# Reading a nanobody interface on a PilZ domain

The surface this nanobody covers is a patch of β-strands and an adjoining loop on a PilZ domain-containing protein from Desulfoluna. It mixes nonpolar side chains with polar and charged ones.

Target sequence: MTTKDRDGTVAKRAYDRKLCFFTDVDYALSEGVYSDPIRDISVGGVFIESENGPPTGERVQMLFSDYSGVDLVKLSGDVVRRGGNGFAVRFMCENTTELNKLKSYINSL

Starting nanobody: DVQLQESGGGLVQAGGSLRLSCAASGSISSLPLIGWWRQAPGKEREFVARILRSGSTKLADSVKGRFTISIDSAENTLALQMNRLKPEDTAVYYCFAWSPDIYWGQGTQVTVSS

Folding the sequences together gives this model.
Amino acid sequence: MTTKDRDGTVAKRAYDRKLCFFTDVDYALSEGVYSDPIRDISVGGVFIESENGPPTGERVQMLFSDYSGVDLVKLSGDVVRRGGNGFAVRFMCENTTELNKLKSYINSL
Amino acid sequence: DVQLQESGGGLVQAGGSLRLSCAASGSISSLPLIGWWRQAPGKEREFVARILRSGSTKLADSVKGRFTISIDSAENTLALQMNRLKPEDTAVYYCFAWSPDIYWGQGTQVTVSS
Repeated sequence: MTTKDRDGTVAKRAYDRKLCFFTDVDYALSEGVYSDPIRDISVGGVFIESENGPPTGERVQMLFSDYSGVDLVKLSGDVVRRGGNGFAVRFMCENTTELNKLKSYINSL
Repeated sequence: DVQLQESGGGLVQAGGSLRLSCAASGSISSLPLIGWWRQAPGKEREFVARILRSGSTKLADSVKGRFTISIDSAENTLALQMNRLKPEDTAVYYCFAWSPDIYWGQGTQVTVSS
């Protein structure tokens, strides 16, 4: 075993989330539809920057619009955390088709 | 619930312009989000533009500077002004609305010849 081969540590840094700059998500709450920047996203969830995010536990519908060649991605999720300048949503993917569309969207960022 | 009808498609030479319209069964200004997608032969649908009830607009990078999305309140229609058209803009253009389900129009063909 070589102590200099900490390649797992480097791989850990890249696997779970993608930082997003200049990418917004359209989302629906009971009172209306909003568009706010995505701070980061993974197959499990998204962090949305907002001054007035919904409370923890609220259901959110999200529409991810790709700007180059990927189909419409509509997902539901629940707010699981509020903090910083935004809120985190955990995705509720209903099937493999939705998951694959989400993966394609994330890869297009 | 929401019925959408596109119009204004047709054949145009490259460099030309077209204006698409979309009529809705109810008041367009009451829809939270309305916009345009397109589908070229053999390709997946792709986003073109959308406008929120707030007036906020978003356009795909491939059409920024050439296309403009707007609501004509007097005519109760969504418009897509398409300028400096390229053969790559050839597609069926679909109006869509999100309220809170997604509704699609039947599409209108735009063909850009060189």

Every structure and every verdict on binding here comes from prediction, not measurement. Residues are numbered sequentially along each chain, with no antibody scheme. Mutations are always in the binder, and each design is compared with the template, the best design up to that point.

## 1. L52->Y and I102->M

Together, L52->Y in CDR2 and I102->M in CDR3 are predicted to destabilize the complex severely. In the template, binder L52 rests against target V33, and binder I102 against target L72 and K74. The variant has no reliable placement on the target, so its contacts cannot be read. A bulky tyrosine may not fit beside V33, but this pair cannot assign blame.

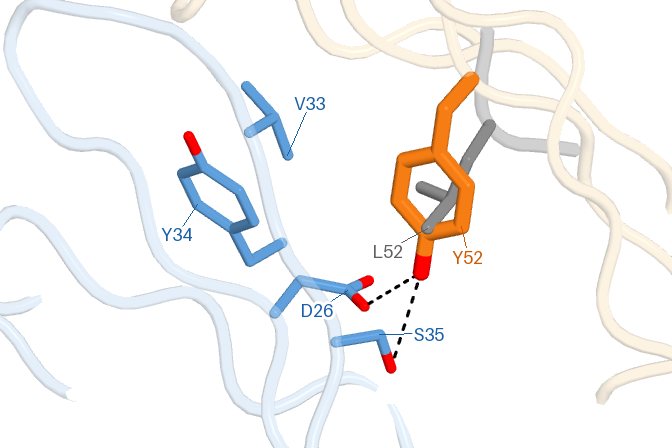
L52->Y near target D26, V33, Y34 and S35, with the old side chain gray, the new one orange and target residues blue. In every panel, a dashed line is a polar contact in that particular model; the description keeps to bonds found in a majority of the models.

## 2. P32->L and L33->Y

The CDR1 pair P32->L and L33->Y brings a predicted gain and becomes the template. Binder L32 meets target V33, as the proline did. Binder Y33 keeps the contact with target D26 and also reaches L63, while binder I102 loses target L72. The ring's extra reach or a more adaptable loop without proline could explain the gain.

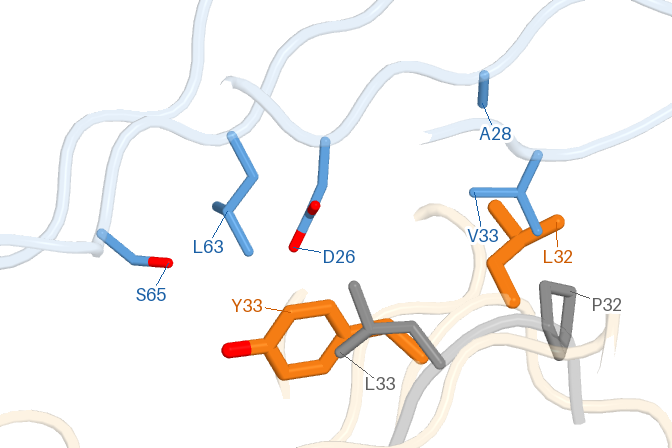
P32->L and L33->Y with target D26, A28, V33, L63 and S65.

## 3. Y33->A and S99->L

Combining Y33->A in CDR1 with S99->L in CDR3 leaves the ranking about level, and the template stays. Alanine gives up the tyrosine's contacts with target D26 and L63, and position 99 stays off the target with either side chain. Elsewhere contacts shuffle: binder L32 gains target A28, for instance, while binder W98 loses target K74. The tyrosine thus looks dispensable.

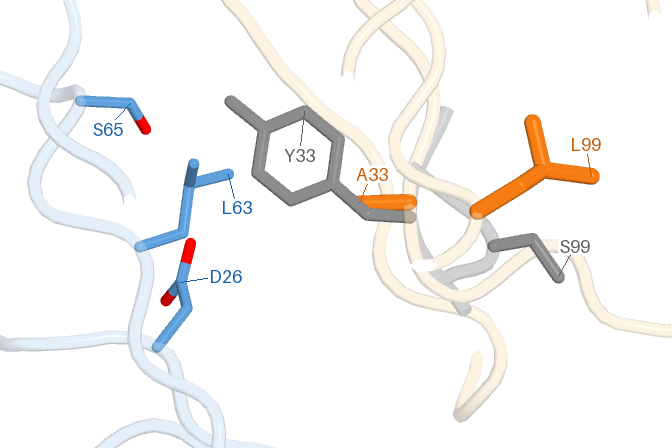
Y33->A and S99->L with target D26, L63 and S65.

## 4. R50->Q and P100->N

With R50->Q in CDR2 and P100->N in CDR3, the design ranks far lower and is dropped. Binder R50 forms a salt bridge with target D26 and a hydrogen bond to S35, whereas binder P100 only grazes target Q61 and K74. No dependable complex emerges for the variant. Losing the charge pair is a plausible cause, though removing proline may also loosen CDR3.

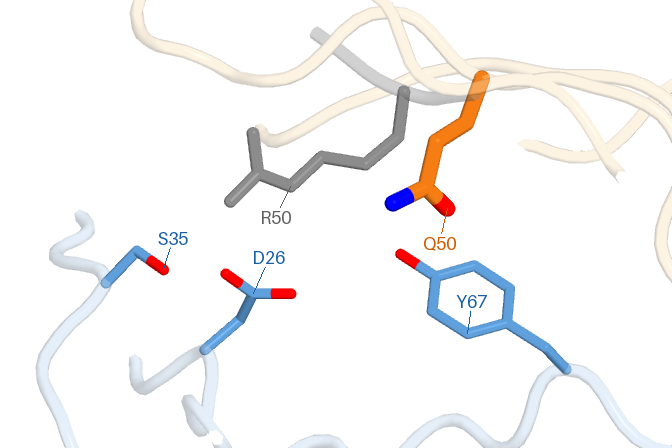
R50->Q with target D26, S35 and Y67.

## 5. R53->F and I102->N

R53->F in CDR2 with I102->N in CDR3 is computed to be unfavorable, so neither is kept. Binder R53 brushes target G32 and V33, but phenylalanine finds no lasting partner. Binder N102 replaces isoleucine's packing against target K74 with a hydrogen bond, and binder E44 and W98 gain hydrogen bonds too. These may merely replace bonds to water, without repaying the lost nonpolar contact.

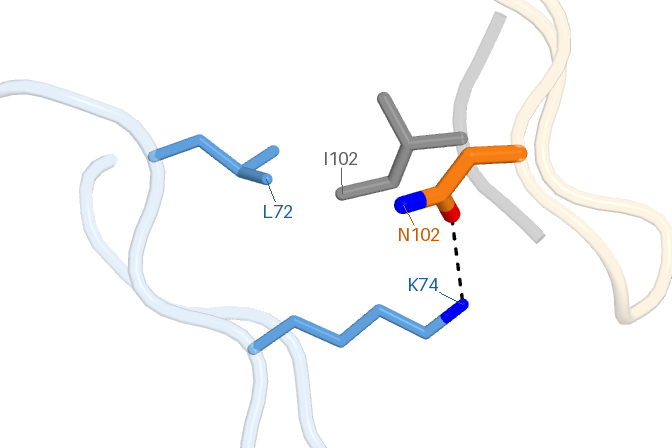
I102->N with target L72 and K74.

## 6. Y33->L and S56->N

Y33->L in CDR1 and S56->N in CDR2 are predicted to stabilize the complex, and both enter the template. The restored leucine touches target D26 but not L63, and binder N56 just reaches target S35, where serine had no regular partner. Binder L32 gains target A28. Binder F47 and K58 now lie against target Y67, as K58 loses its salt bridge to D66. The benefit may come from this wider resettling, and neither mutation can claim it alone.

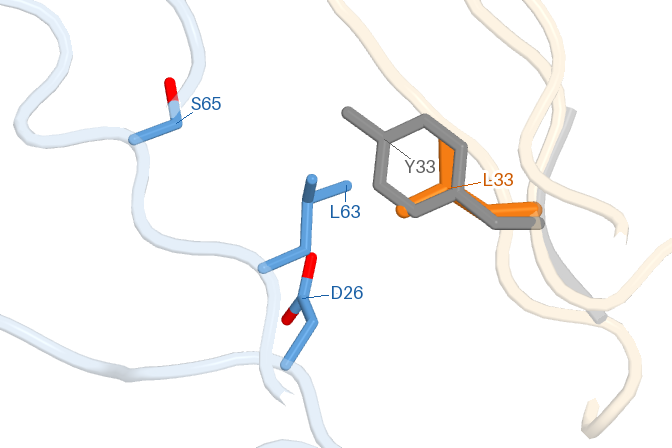
Y33->L with target D26, L63 and S65.

## 7. R50->L

On its own, R50->L produces a large predicted loss and is discarded. Leucine can reproduce neither the arginine's salt bridge to target D26 nor its hydrogen bond to S35, and the model no longer docks the binder with confidence. This isolates position 50 as important, probably because the target's carboxylate needs a charged partner when the binder covers it.

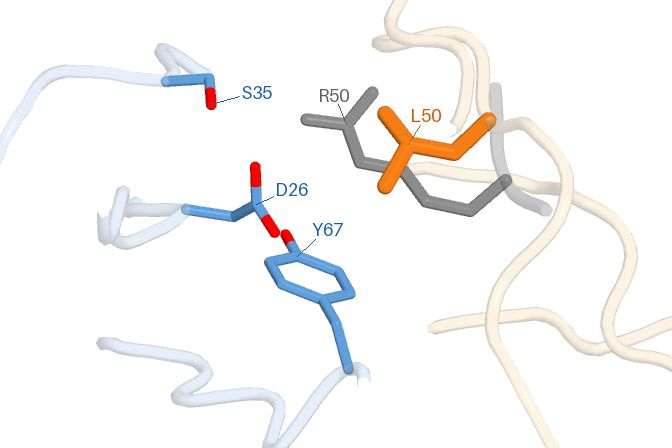
R50->L with target D26, S35 and Y67.

## 8. R53->F and N56->Y

The CDR2 pair R53->F and N56->Y ranks lower than the template, which stands. Light contacts from binder R53 to target V33 and binder N56 to target S35 vanish, and neither ring settles on the target. Binder L52 also loses target D26, though L32, L33 and W98 pick up contacts. Aromatic bulk seems to offer little at this edge.

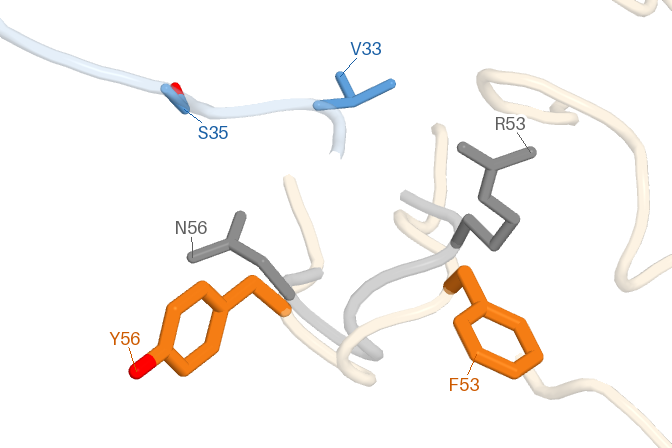
R53->F and N56->Y with target V33 and S35.

## 9. L52->I and F96->N

A predicted loss follows L52->I in CDR2 and F96->N in CDR3, and the template is unchanged. Isoleucine preserves the leucine's contacts with target D26, V33 and Y34. Binder F96 sits against target L72, which asparagine hardly reaches. Around them, packing against target A28 and Y67 is lost while polar links to D66 and G69 appear. Poorer cover for the nonpolar L72 is a reasonable suspect, although isoleucine's different branching could also matter.

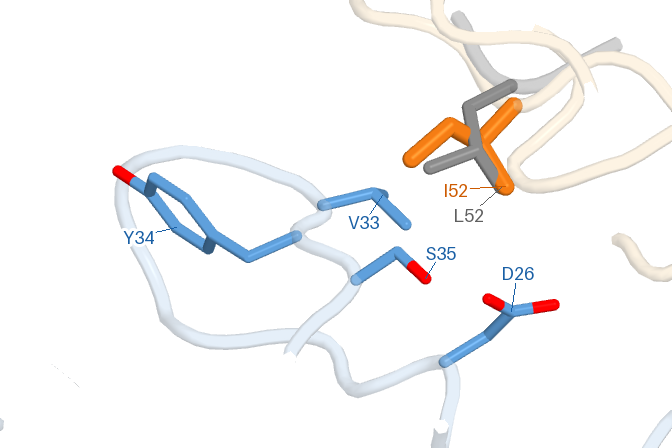
L52->I with target D26, V33, Y34 and S35.

## 10. R53->P and W98->F

R53->P in CDR2 plus W98->F in CDR3 is predicted to destabilize the complex and is set aside. Proline, like arginine, only skims target V33. Binder W98 spans target D26, Y27, Q61, M62 and L63; phenylalanine lets go of D26 and M62 while picking up A28 and K74. Binder L52 also loses target D26 and V33. The smaller ring may fit the strands less well, or proline may distort CDR2.

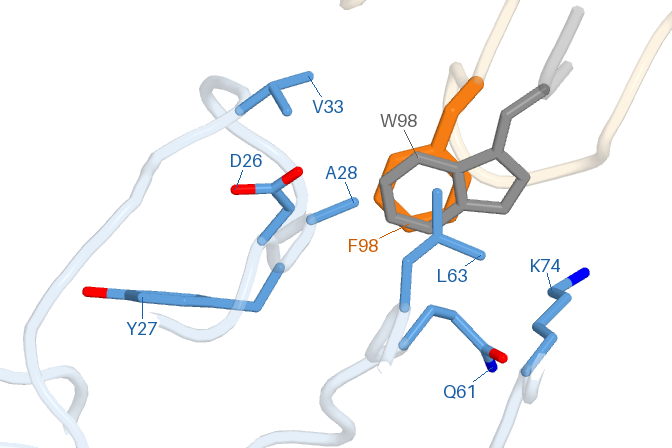
W98->F with target D26, Y27, A28, V33, Q61, L63 and K74.

## 11. S29->D and P100->D

Introducing S29->D in CDR1 and P100->D in CDR3 is computed to be strongly unfavorable, so the template remains. Binder S29 has no persistent target partner, and P100 merely grazes target K74. The variant cannot be placed reliably, and those sparse contacts do not explain why. Added negative charge near an acidic surface, or the loss of proline's rigidity, might be responsible.

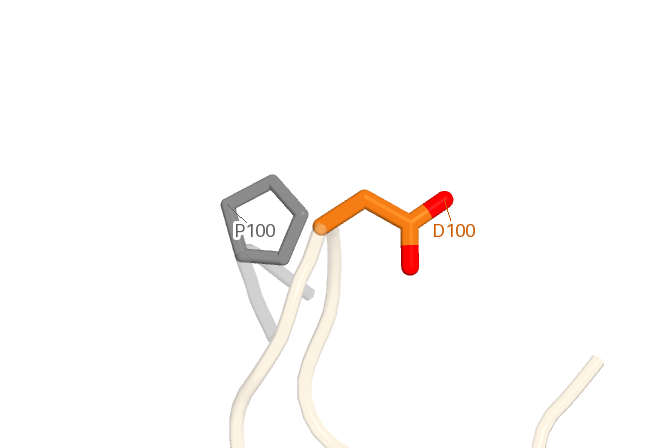
P100->D laid onto the earlier design's pose, with no target residue close enough to be drawn.

## 12. S54->H and W98->F

The design carrying S54->H in CDR2 and W98->F in CDR3 ranks far lower and is not kept. Histidine has the same faint contact with target V33 as serine. Binder F98 touches target Q61, L63 and K74 but abandons D26, Y27 and M62. Binder L52 loses target D26, and binder W104 loses target L72. The ring's reduced coverage is the more visible change, although histidine may contribute.

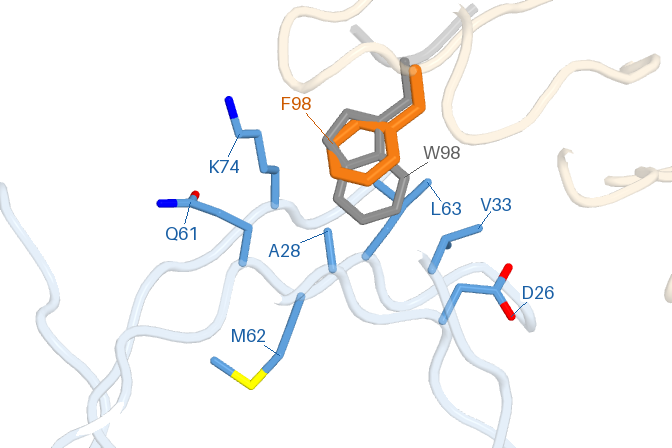
W98->F with target D26, A28, V33, Q61, M62, L63 and K74.

## 13. F96->I and W98->F

Within CDR3, F96->I and W98->F give a large predicted loss, leaving the template in place. Binder I96 still meets target L72, but F98 touches only target L63 and K74, and binder W104 again loses L72. W98->F has now accompanied a loss with different partners, each time giving up target D26 and M62. That suggests tryptophan's broad ring matters, though none of these designs isolates it.

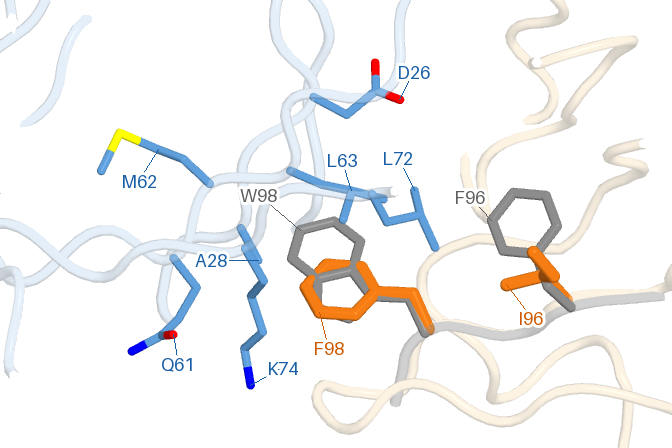
F96->I and W98->F with target D26, A28, Q61, M62, L63, L72 and K74.

## 14. N56->T and I102->M

N56->T in CDR2 and I102->M in CDR3 make little predicted difference, and the template is retained. Threonine drops the marginal contact with target S35. Methionine keeps target L72 and exchanges L63 for K74, while binder K58 trades packing against target Y67 for a salt bridge to D66. Methionine appears to be an acceptable nonpolar substitute here, which shifts suspicion in design 1 toward L52->Y.

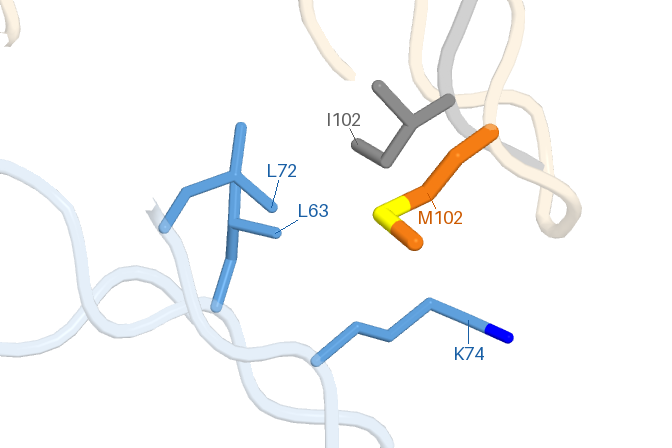
I102->M with target L63, L72 and K74.

## 15. L33->A

The single CDR1 mutation L33->A is computed to be favorable and becomes the template. Alanine gives up the leucine's contact with target D26 and makes no lasting one of its own. Meanwhile binder L32 gains target V33, binder W37 gains target S65 and binder E44 gains target G69, as contacts with Y67 disappear. A small side chain may let its neighbors settle better. Alanine's level result in design 3 came with another mutation and a different template, so the benefit may depend on context.

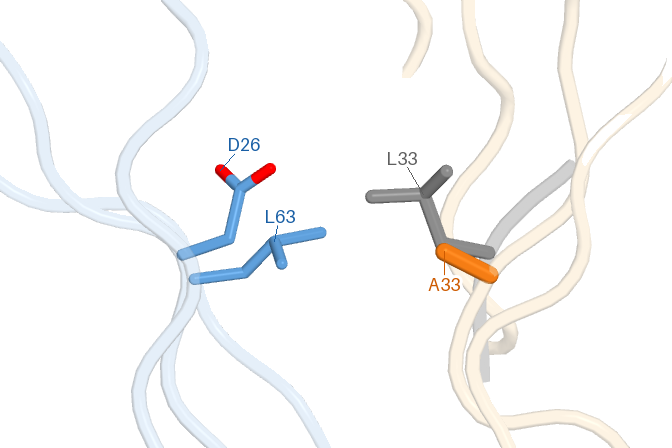
L33->A with target D26 and L63.

## 16. R50->K

R50->K in CDR2 is predicted to destabilize the complex greatly and is rejected. Lysine keeps the salt bridge to target D26 and even adds a hydrogen bond to S65, while binder E44 loses target G69 and binder L52 loses target Y34. These changes hardly account for so large a loss. With glutamine and leucine also faring badly, the inference is that this site needs arginine's reach and flat, multi-donor guanidinium group as well as its charge.

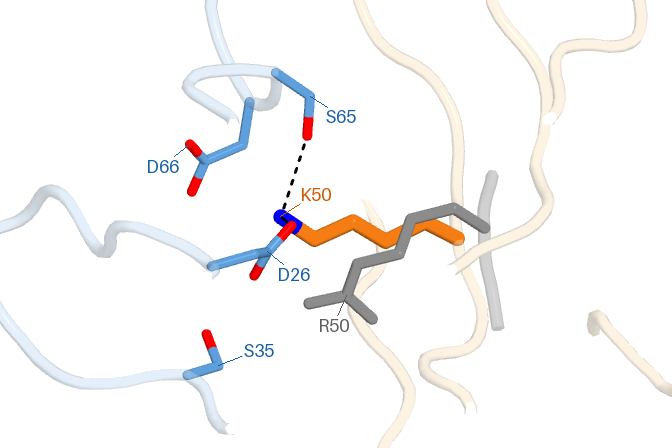
R50->K with target D26, S35, S65 and D66.

## 17. L52->Q

L52->Q in CDR2 ranks far lower, so the template keeps its leucine. Binder L52 nestles against target D26, V33 and Y34, whereas the glutamine variant yields no trustworthy arrangement. A polar amide probably suits this largely nonpolar spot poorly. Taken with the tyrosine and isoleucine designs, this suggests that both shape and hydrophobicity matter.

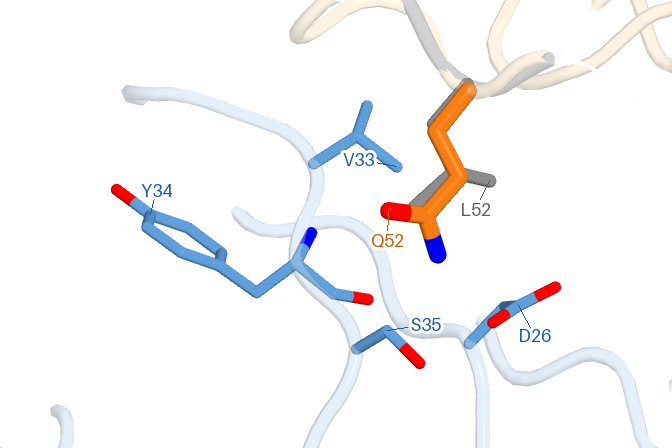
L52->Q laid onto the earlier design's pose, with target D26, V33, Y34 and S35.

## 18. K58->H and F96->L

Pairing K58->H in CDR2 with F96->L in CDR3 leads to a large predicted loss, and neither is adopted. Binder K58 forms salt bridges with target D24 and D66, and binder F96 covers target L72. The variant's position is too uncertain to show contacts. Histidine is shorter than lysine and mostly neutral, and leucine offers less surface than phenylalanine, so either could be responsible.

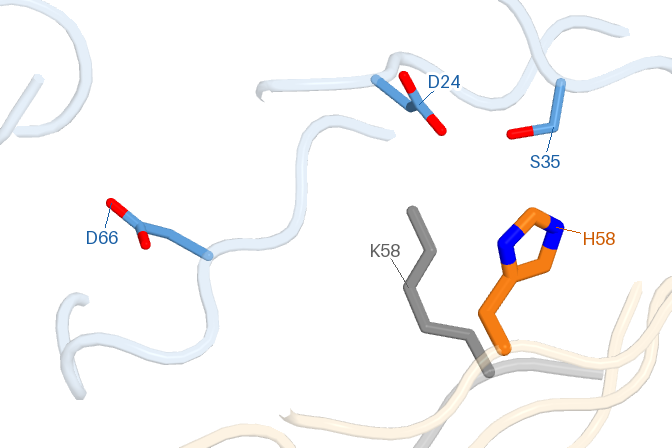
K58->H with target D24, S35 and D66.

## What this target wants

The best design overall is design 15, which carries P32->L, L33->A and S56->N. It ranks far higher than the starting nanobody, and its interface is predicted with confidence.

Final nanobody: DVQLQESGGGLVQAGGSLRLSCAASGSISSLLAIGWWRQAPGKEREFVARILRSGNTKLADSVKGRFTISIDSAENTLALQMNRLKPEDTAVYYCFAWSPDIYWGQGTQVTVSS

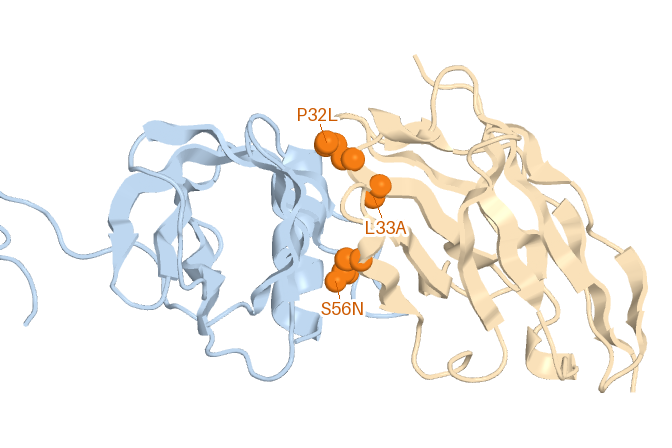
The final complex, with the target pale blue, the binder pale orange and side chains that differ from the start as orange spheres.

The predictions favor positive side chains facing the target's aspartates. The clearest case is binder R50 against target D26, where even lysine falls far short. Binder K58 pairs with target D24 and D66, and framework R45 with target D71, though neither was changed alone. Binder D101 supplies the opposite charge for target K74.

They also favor well-fitted nonpolar cover: binder L52 against target V33 and Y34, binder L32 against target A28 and V33, and the broad ring of binder W98 across target D26 to A28 and Q61 to L63. Target L72 is surrounded by binder W37, F96, I102 and W104, with methionine apparently tolerated at 102. In this setting, binder position 33 does best as a small alanine.

The changes to avoid are replacing binder R50 and making position 52 polar. Paired mutations also caution against shrinking binder F96 or W98, making 102 polar, removing P100, and adding aromatic rings at 52, 53 or 56. Here, an extra contact or hydrogen bond is no guarantee of better predicted binding.